User: The target is an HTH cro/C1-type domain-containing protein.

Target sequence: MNANQVRQYRQIKGWSQQELAQRIEVARQTINLIENNRYNPTLLLCIKLAHALDTDLNSLFWQGNEHEQITE

Starting antibody Fv, numbered sequentially along each chain: VH: QVQLQQSGPRLVRPSQTLSLTCAISGDSASLTSGPRSWIRQSPSRGLEWLGRTYYVGRWRNYYAVSVKSRITVNPDTSRNQFTLQLNSVTPEDTALYYCARVVVDPDTDRLEFYWGQGTLVTVSS VL: QSALTQPASVSGSPGQSITISCTGTSSDGERFILISWYQQHPDKAPKVLLYDDSERASGVSSRFSGSKSGNTASLTISGLQAEDQADYHCSSDDSNNLYVFGGGTKLTVL

Here is the predicted structure of the unmutated complex.
Amino acid sequence: MNANQVRQYRQIKGWSQQELAQRIEVARQTINLIENNRYNPTLLLCIKLAHALDTDLNSLFWQGNEHEQITE
Amino acid sequence: QVQLQQSGPRLVRPSQTLSLTCAISGDSASLTSGPRSWIRQSPSRGLEWLGRTYYVGRWRNYYAVSVKSRITVNPDTSRNQFTLQLNSVTPEDTALYYCARVVVDPDTDRLEFYWGQGTLVTVSS
Amino acid sequence: QSALTQPASVSGSPGQSITISCTGTSSDGERFILISWYQQHPDKAPKVLLYDDSERASGVSSRFSGSKSGNTASLTISGLQAEDQADYHCSSDDSNNLYVFGGGTKLTVL
């Protein structure tokens, strides 16, 4: 799975994982898995994330992907 | 360690613009991190959230409906400050004004809350 | 506009547990989420006690706890102490990224 910027955008907004989870109506653990690149969210969930974080899909998912490709 | 210090006039005439400044001092917290907010308090209305600004690639503003047509919250990152401007004030805008900030600690993911000391602003002739 | 309803005052004796309620309006389209609780002593700025319905802020005693069920949130103070005498405010987010406070509750420790 590719990295994303959800954690960065959430923290910039001053939100906890629980705050983001409540706003998009998922469990806090779902946010944690997405941020740790352990869950591949559906397109609908990605759109909810972008709207809640006041940004777009490219900012959350595309740029982090290209700039975070480091062998682990 | 982070402190918010408020400044601005304590007396404003009706129809003028109320302008307050909140200066952020202390550690090297990011100038773009977390929302910056204004809240006021009066005996008749209690606590009222007025608005906030925060940065997500650009500055975003959210304002309470009651003041939306008259309010502006502006960041000034060069001075590590943010301002409240409230236009066309009336005596009903007399209140104790607070600035506030929330920051997420990137290491612990915990929220830290900061409030200014408060500025009593009186609007009268 | 959204409003949050709190009792105007509550009282208790040292050592007791007390609960302060915060009720959102039942208006269509209004959200009652992410409840915070603030303690305010006279001539002081409000201090955050709880956020995210039940999370304690740094340095807040475990005597303060929060819960939410339906359109009502509760702040519970156990082992009431004299220094708990203060005003208590709740707050909520709404669906338009706006924020609202309750009217406040004066807690008297007898």

Reply: All structures and binding effects here are model predictions, so experiments might show something different.

User: The first mutant combines heavy-chain p.Val104Ile with light-chain p.Leu34Trp and p.Asp93Gln. Val104 rests against target Gln11 and Gly14, Leu34 against target Glu19, Gln22 and Arg23, and Asp93 salt-bridges that arginine. What is the verdict: tighter, looser or the same binding?

Reply: Far looser, by prediction, so the starting design remains the reference. No reliable bound structure emerges. The bulky tryptophan or the missing charge could be responsible, but the three mutations cannot be separated.

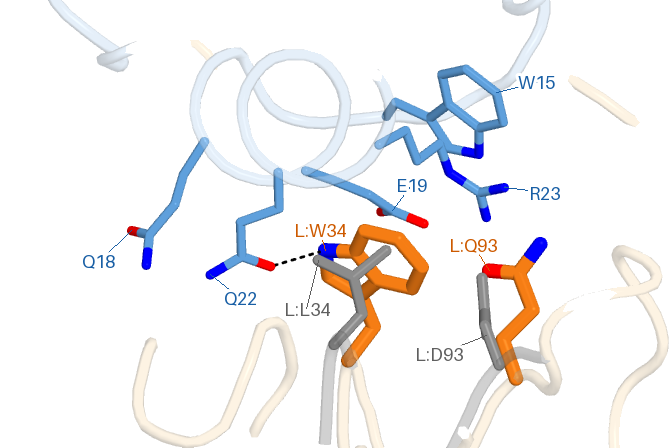
Light-chain p.Leu34Trp and p.Asp93Gln, old side chains gray and new ones orange, with target Glu19, Gln22 and Arg23 in blue. In every panel, a dashed line is a polar contact in that particular model; the text counts only contacts that most of the models share.

User: Heavy-chain Gly57 has no lasting target contact. Is p.Gly57Asn better, worse or the same as the reference?

Reply: Far better in predicted binding, and it becomes the reference. Asn57 hydrogen-bonds to target Thr55, while heavy-chain Tyr54 loses its bond to target Lys13. The gain probably comes from an amide reaching a polar partner where glycine offers no side chain.

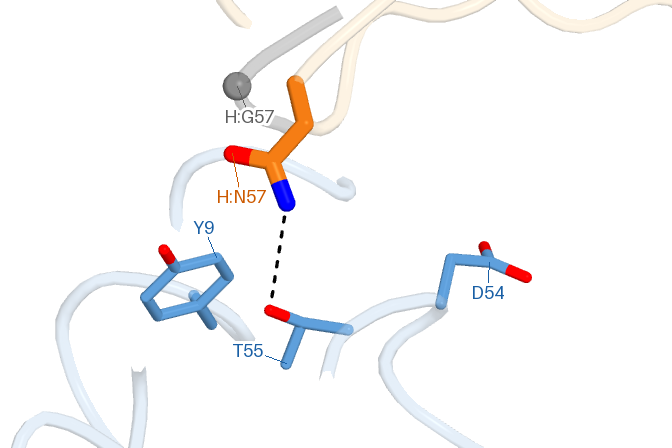
Heavy-chain p.Gly57Asn with target Tyr9, Asp54 and Thr55.

User: Heavy-chain Arg60 salt-bridges target Asp54 and bonds to its backbone, heavy-chain Asp105 grazes target Gln11, and light-chain Asp52 contacts target Ser16 and Gln18. Is binding lost with p.Arg60Lys, p.Asp105Thr and p.Asp52Glu together?

Reply: Yes, predicted binding declines. Lys60 keeps the salt bridge but not the backbone hydrogen bond. Glu52 still bonds to target Ser16, but leaves target Gln18 and sits near the like-charged target Glu19. Either change could contribute, even though both conserve charge.

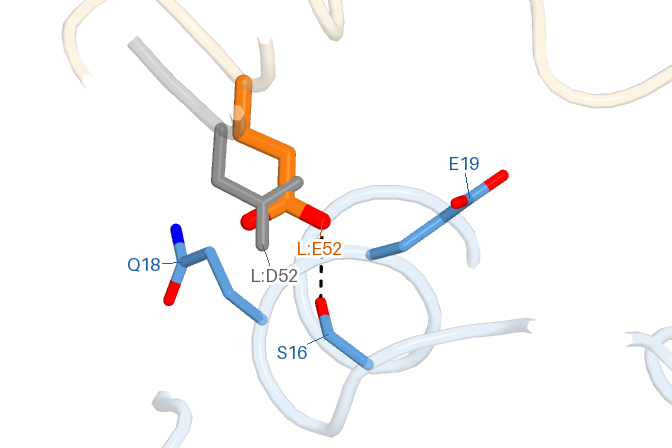
Light-chain p.Asp52Glu with target Ser16, Gln18 and Glu19.

User: Light-chain Leu34 now lies against target Gln18, Glu19 and Gln22, while light-chain Ser95 makes no stable contact. Is the mutant with p.Leu34Thr and p.Ser95Glu a poorer binder?

Reply: No, it is predicted to bind better, and both mutations enter the reference. Thr34 keeps that packing and adds a hydrogen bond to target Glu19, while light-chain Ile33 settles against target Glu19 and Gln22. Glu95 finds no partner, so threonine's fit to this polar helix is the likelier cause, though it is not tested alone.

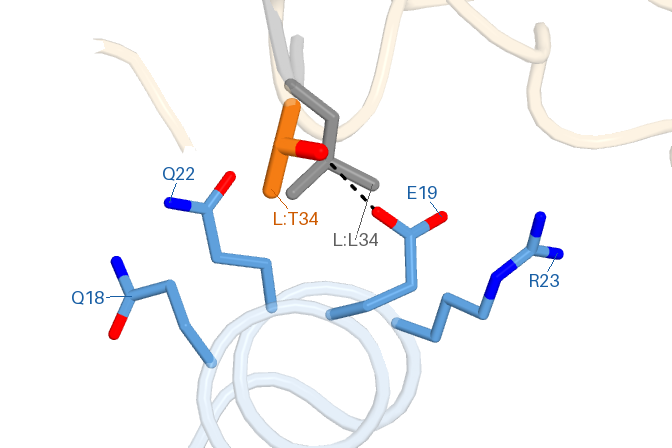
Light-chain p.Leu34Thr with target Gln18, Glu19, Gln22 and Arg23.

User: Heavy-chain Pro35 brushes target Ile12, Lys13 and Gly14, and light-chain Asn96 has no regular partner. What would you anticipate from p.Pro35Ala with p.Asn96Ser?

Reply: Essentially no change in computed binding, so the reference stands. Ala35 just reaches target Lys13, and Ser96 stays unengaged. Neither original side chain seems to contribute much in this design.

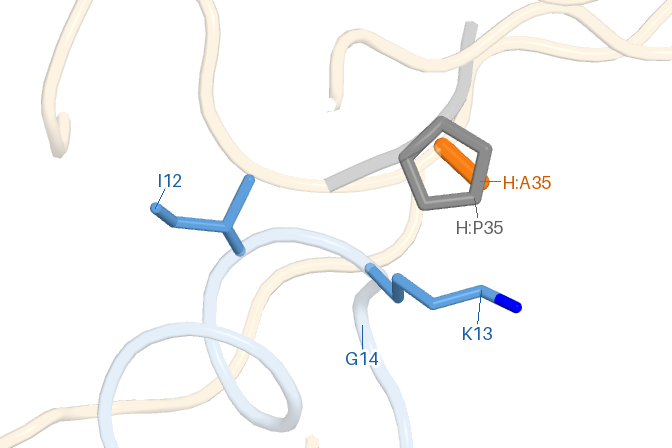
Heavy-chain p.Pro35Ala with target Ile12, Lys13 and Gly14.

User: Light-chain Thr34 touches target Gln18, Glu19 and Gln22, and light-chain Asp93 pairs with target Arg23 near the negative target Glu19. Would a mutant with p.Thr34Ser and p.Asp93Asn bind less well?

Reply: No, about as well in the model, and the reference is unchanged. Ser34 packs only against target Glu19 and makes a backbone hydrogen bond to target Gln22. Asn93 gives up the salt bridge but bonds to that glutamate instead of repelling it, so the effects may cancel.

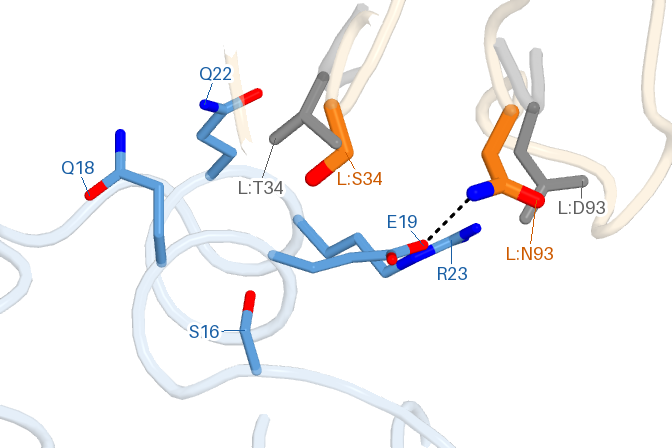
Light-chain p.Thr34Ser and p.Asp93Asn with target Glu19, Gln22 and Arg23.

User: Heavy-chain Arg36 and light-chain Glu95 lack consistent contacts, and light-chain Asp94 skims target Arg23. With p.Arg36Ser, p.Asp94Thr and p.Glu95Ser, is binding tighter, looser or the same?

Reply: Tighter, as modelled, making this the reference, with light-chain position 95 back to serine. Thr94 forms a backbone hydrogen bond to target Arg23, Ser95 grazes that residue, and Ser36 has no partner. Heavy-chain Pro35 and Val56 gain packing, while light-chain Asp93 loses its salt bridge. The loops may sit better overall, but no single mutation can take the credit.

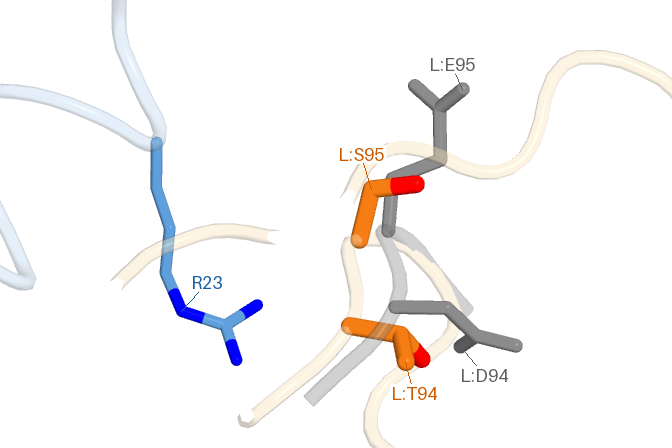
Light-chain p.Asp94Thr and p.Glu95Ser with target Arg23.

User: Heavy-chain Val56 nestles against target Tyr9, Lys13 and Asp54. Is p.Val56Tyr better, worse or the same?

Reply: Worse for predicted binding. Tyr56 packs only against target Tyr9, heavy-chain Asn57 loses its bond to target Thr55, and heavy-chain Tyr54 and Arg60 stop packing against target Asp54. The ring is probably too large for the space and unsettles its neighbours.

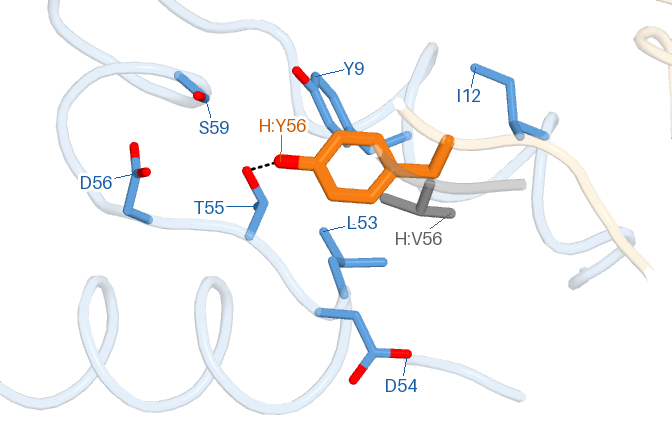
Heavy-chain p.Val56Tyr with target Tyr9, Asp54 and Thr55.

User: Heavy-chain Asp109 salt-bridges target Arg7 and Arg10 and hydrogen-bonds to target Gln11, with target Glu35 nearby. Is binding lost with p.Asp109Tyr?

Reply: Yes, computed binding falls steeply. Tyr109 lies against target Arg7 and hydrogen-bonds to it, but both salt bridges and the glutamine bond disappear. A neutral ring apparently cannot replace a carboxylate facing two positive charges.

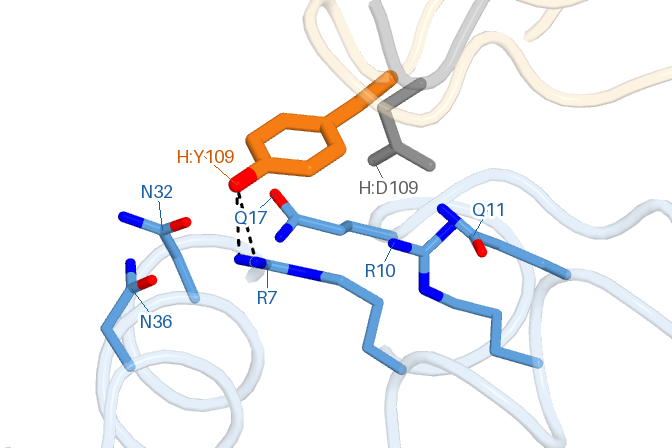
Heavy-chain p.Asp109Tyr with target Arg7, Arg10 and Gln11.

User: Heavy-chain Asp105 only just reaches target Gln11. Is the p.Asp105Ala mutant a poorer binder than the reference?

Reply: No, it is predicted to be equivalent, and the reference stays. Ala105 makes the same glancing contact. Unlike heavy-chain Asp109 in the same loop, this aspartate has no salt bridge to the target, which probably explains why its charge is dispensable.

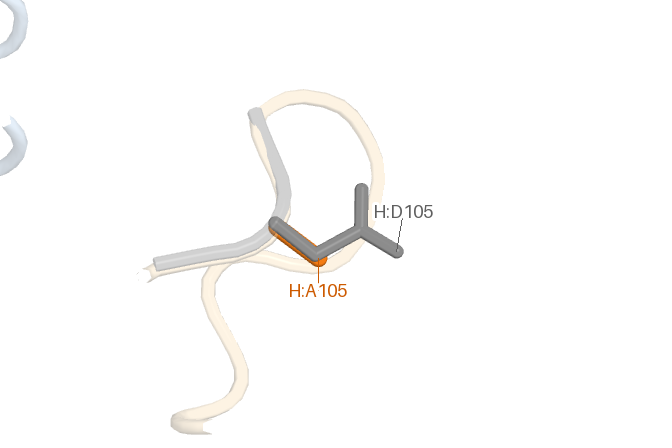
Heavy-chain p.Asp105Ala, with no target residue close enough to draw.

User: Light-chain Asp53 hydrogen-bonds to target Gln18. What would you anticipate from p.Asp53Asn?

Reply: Essentially no change in predicted affinity, and it is not carried forward. Asn53 drops the bond and merely brushes target Gln22. The bond may be worth little, as is common when water can satisfy the same groups.

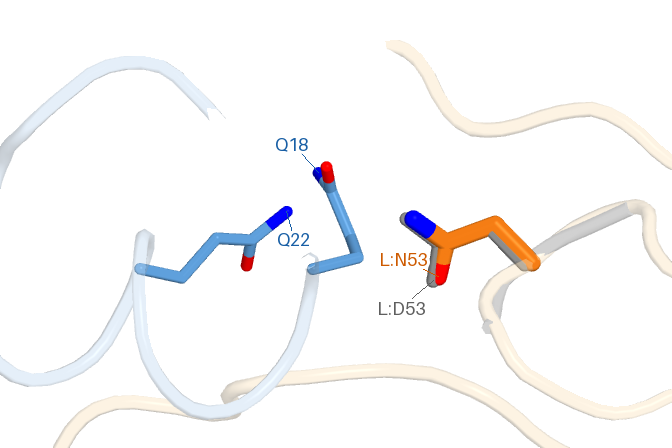
Light-chain p.Asp53Asn with target Gln18 and Gln22.

User: Heavy-chain Ser33 skims target Gln11 and Ile12, heavy-chain Asp109 holds target Arg7, Arg10 and Gln11, and light-chain Asn97 bonds to target Arg23. Would a mutant with p.Ser33His, p.Asp109Ile and p.Asn97Asp bind less well?

Reply: Yes, far less well, according to the model. Ile109 makes no lasting contact, and His33 grazes target Ile12. Asp97 gains a salt bridge to target Arg23 but sits near the negative target Asp54. Given the tyrosine result, losing Asp109 is the likeliest cause, although the other mutations may contribute.

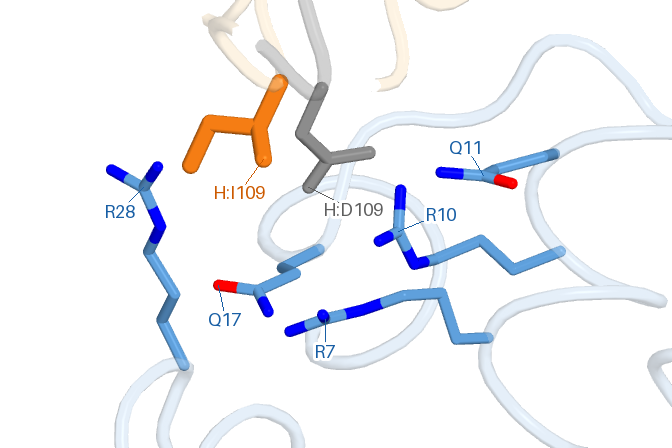
Heavy-chain p.Asp109Ile with target Arg7, Arg10 and Gln11.

User: Heavy-chain Val102 rests on target Gly14, and heavy-chain Asp109 pairs with target Arg7 and Arg10. What is the verdict on p.Val102Met with p.Asp109Ala: tighter, looser or the same?

Reply: Much looser, by prediction. The complex is too uncertain for contacts to explain the result. Removing the carboxylate fits the other losses at position 109, but the longer methionine could also interfere.

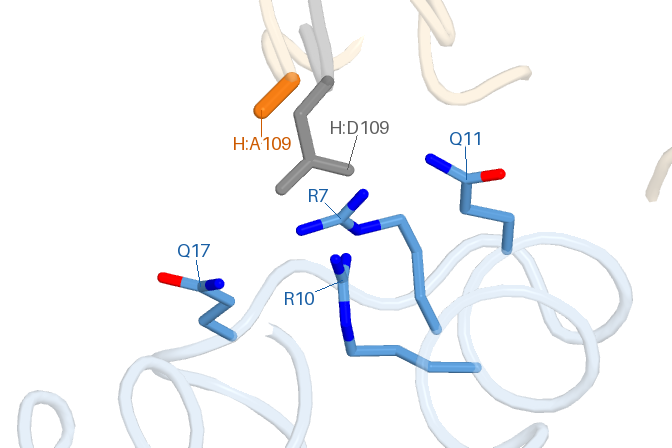
Heavy-chain p.Asp109Ala with target Arg7, Arg10 and Gln11.

User: Light-chain p.Asp53Thr replaces the aspartate bonded to target Gln18. Is it better, worse or the same as the reference?

Reply: About the same in modelled binding, so the reference holds. Thr53 has no stable contact, again suggesting this position adds little. Heavy-chain Asp109 also loses its salt bridge to target Arg7, hinting that its other contacts may suffice.

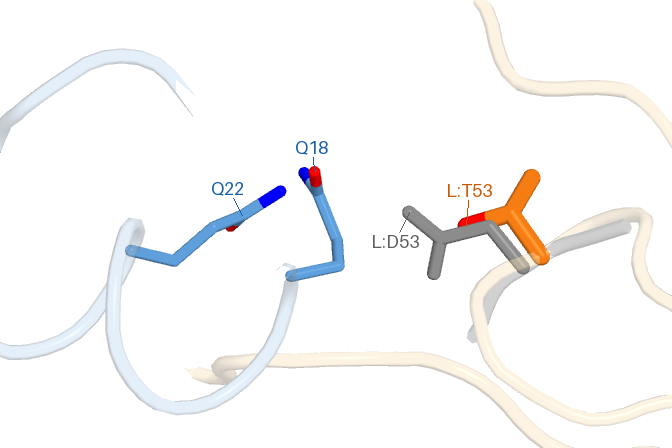
Light-chain p.Asp53Thr with target Gln18 and Gln22.

User: Heavy-chain Val56 sits against target Tyr9, Lys13 and Asp54, and light-chain Thr94 bonds through its backbone to target Arg23. Is binding lost with p.Val56Ser and p.Thr94Gly?

Reply: Yes, binding is expected to decline. Ser56 trades the packing for hydrogen bonds to the backbone of target Leu53 and Asp54, and heavy-chain Asn57 adds bonds to target Tyr9 and Ser59. Gly94 keeps its backbone bond. The extra polar contacts seem not to repay valine's packing, though glycine's flexibility could also cost something.

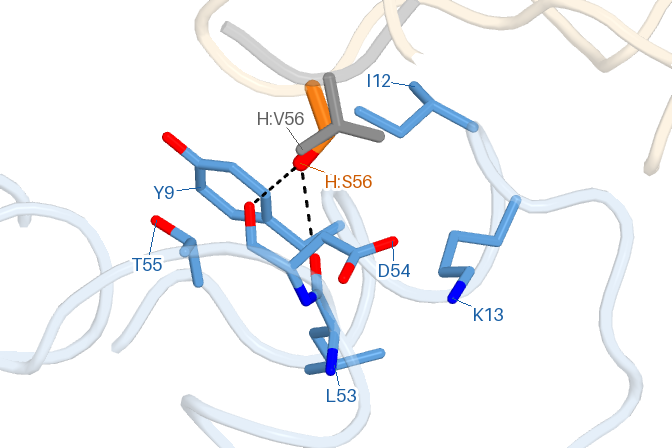
Heavy-chain p.Val56Ser with target Tyr9, Lys13, Leu53 and Asp54.

User: Which design ranks highest overall?

Reply: The one carrying heavy-chain p.Arg36Ser and p.Gly57Asn with light-chain p.Leu34Thr and p.Asp94Thr. It is predicted to bind far better than the start, with a confidently modelled interface.

Its sequence: VH: QVQLQQSGPRLVRPSQTLSLTCAISGDSASLTSGPSSWIRQSPSRGLEWLGRTYYVNRWRNYYAVSVKSRITVNPDTSRNQFTLQLNSVTPEDTALYYCARVVVDPDTDRLEFYWGQGTLVTVSS VL: QSALTQPASVSGSPGQSITISCTGTSSDGERFITISWYQQHPDKAPKVLLYDDSERASGVSSRFSGSKSGNTASLTISGLQAEDQADYHCSSDTSNNLYVFGGGTKLTVL

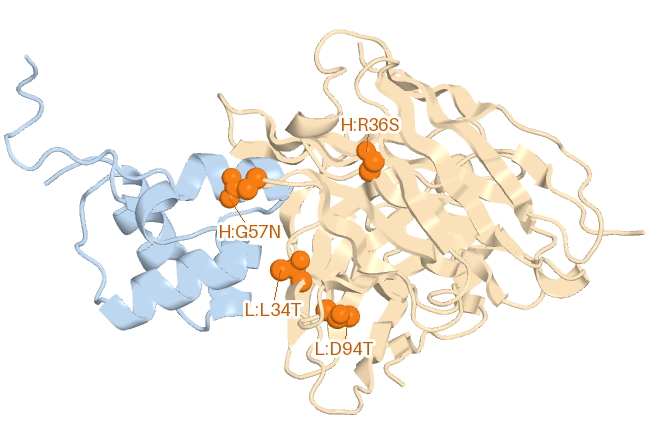
The whole final complex, target pale blue and binder pale orange, with side chains that differ from the start as orange spheres.

User: What does this target want from a binder?

Reply: The predictions favor two heavy-chain anchors. One is the negative Asp109, facing target Arg7, Arg10 and Gln11. The other surrounds target Asp54 and Thr55, with a hydrogen-bonding asparagine at heavy-chain position 57, a compact hydrophobic valine at 56 and probably arginine at 60. Heavy-chain Tyr54, Val102 and Val104 add packing around target Lys13 and Gly14, though none is tested alone.

On the light-chain side, mutations made in combination point to a small polar residue at 34 beside target Glu19, a short aspartate at 52 by target Ser16, and threonine at 94, whose backbone meets target Arg23. Light-chain position 53 and heavy-chain position 105 appear tolerant.

The predictions argue against removing the charge at heavy-chain 109, placing a large ring or possibly a small polar residue at heavy-chain 56, and, less certainly, adding bulk at light-chain 34.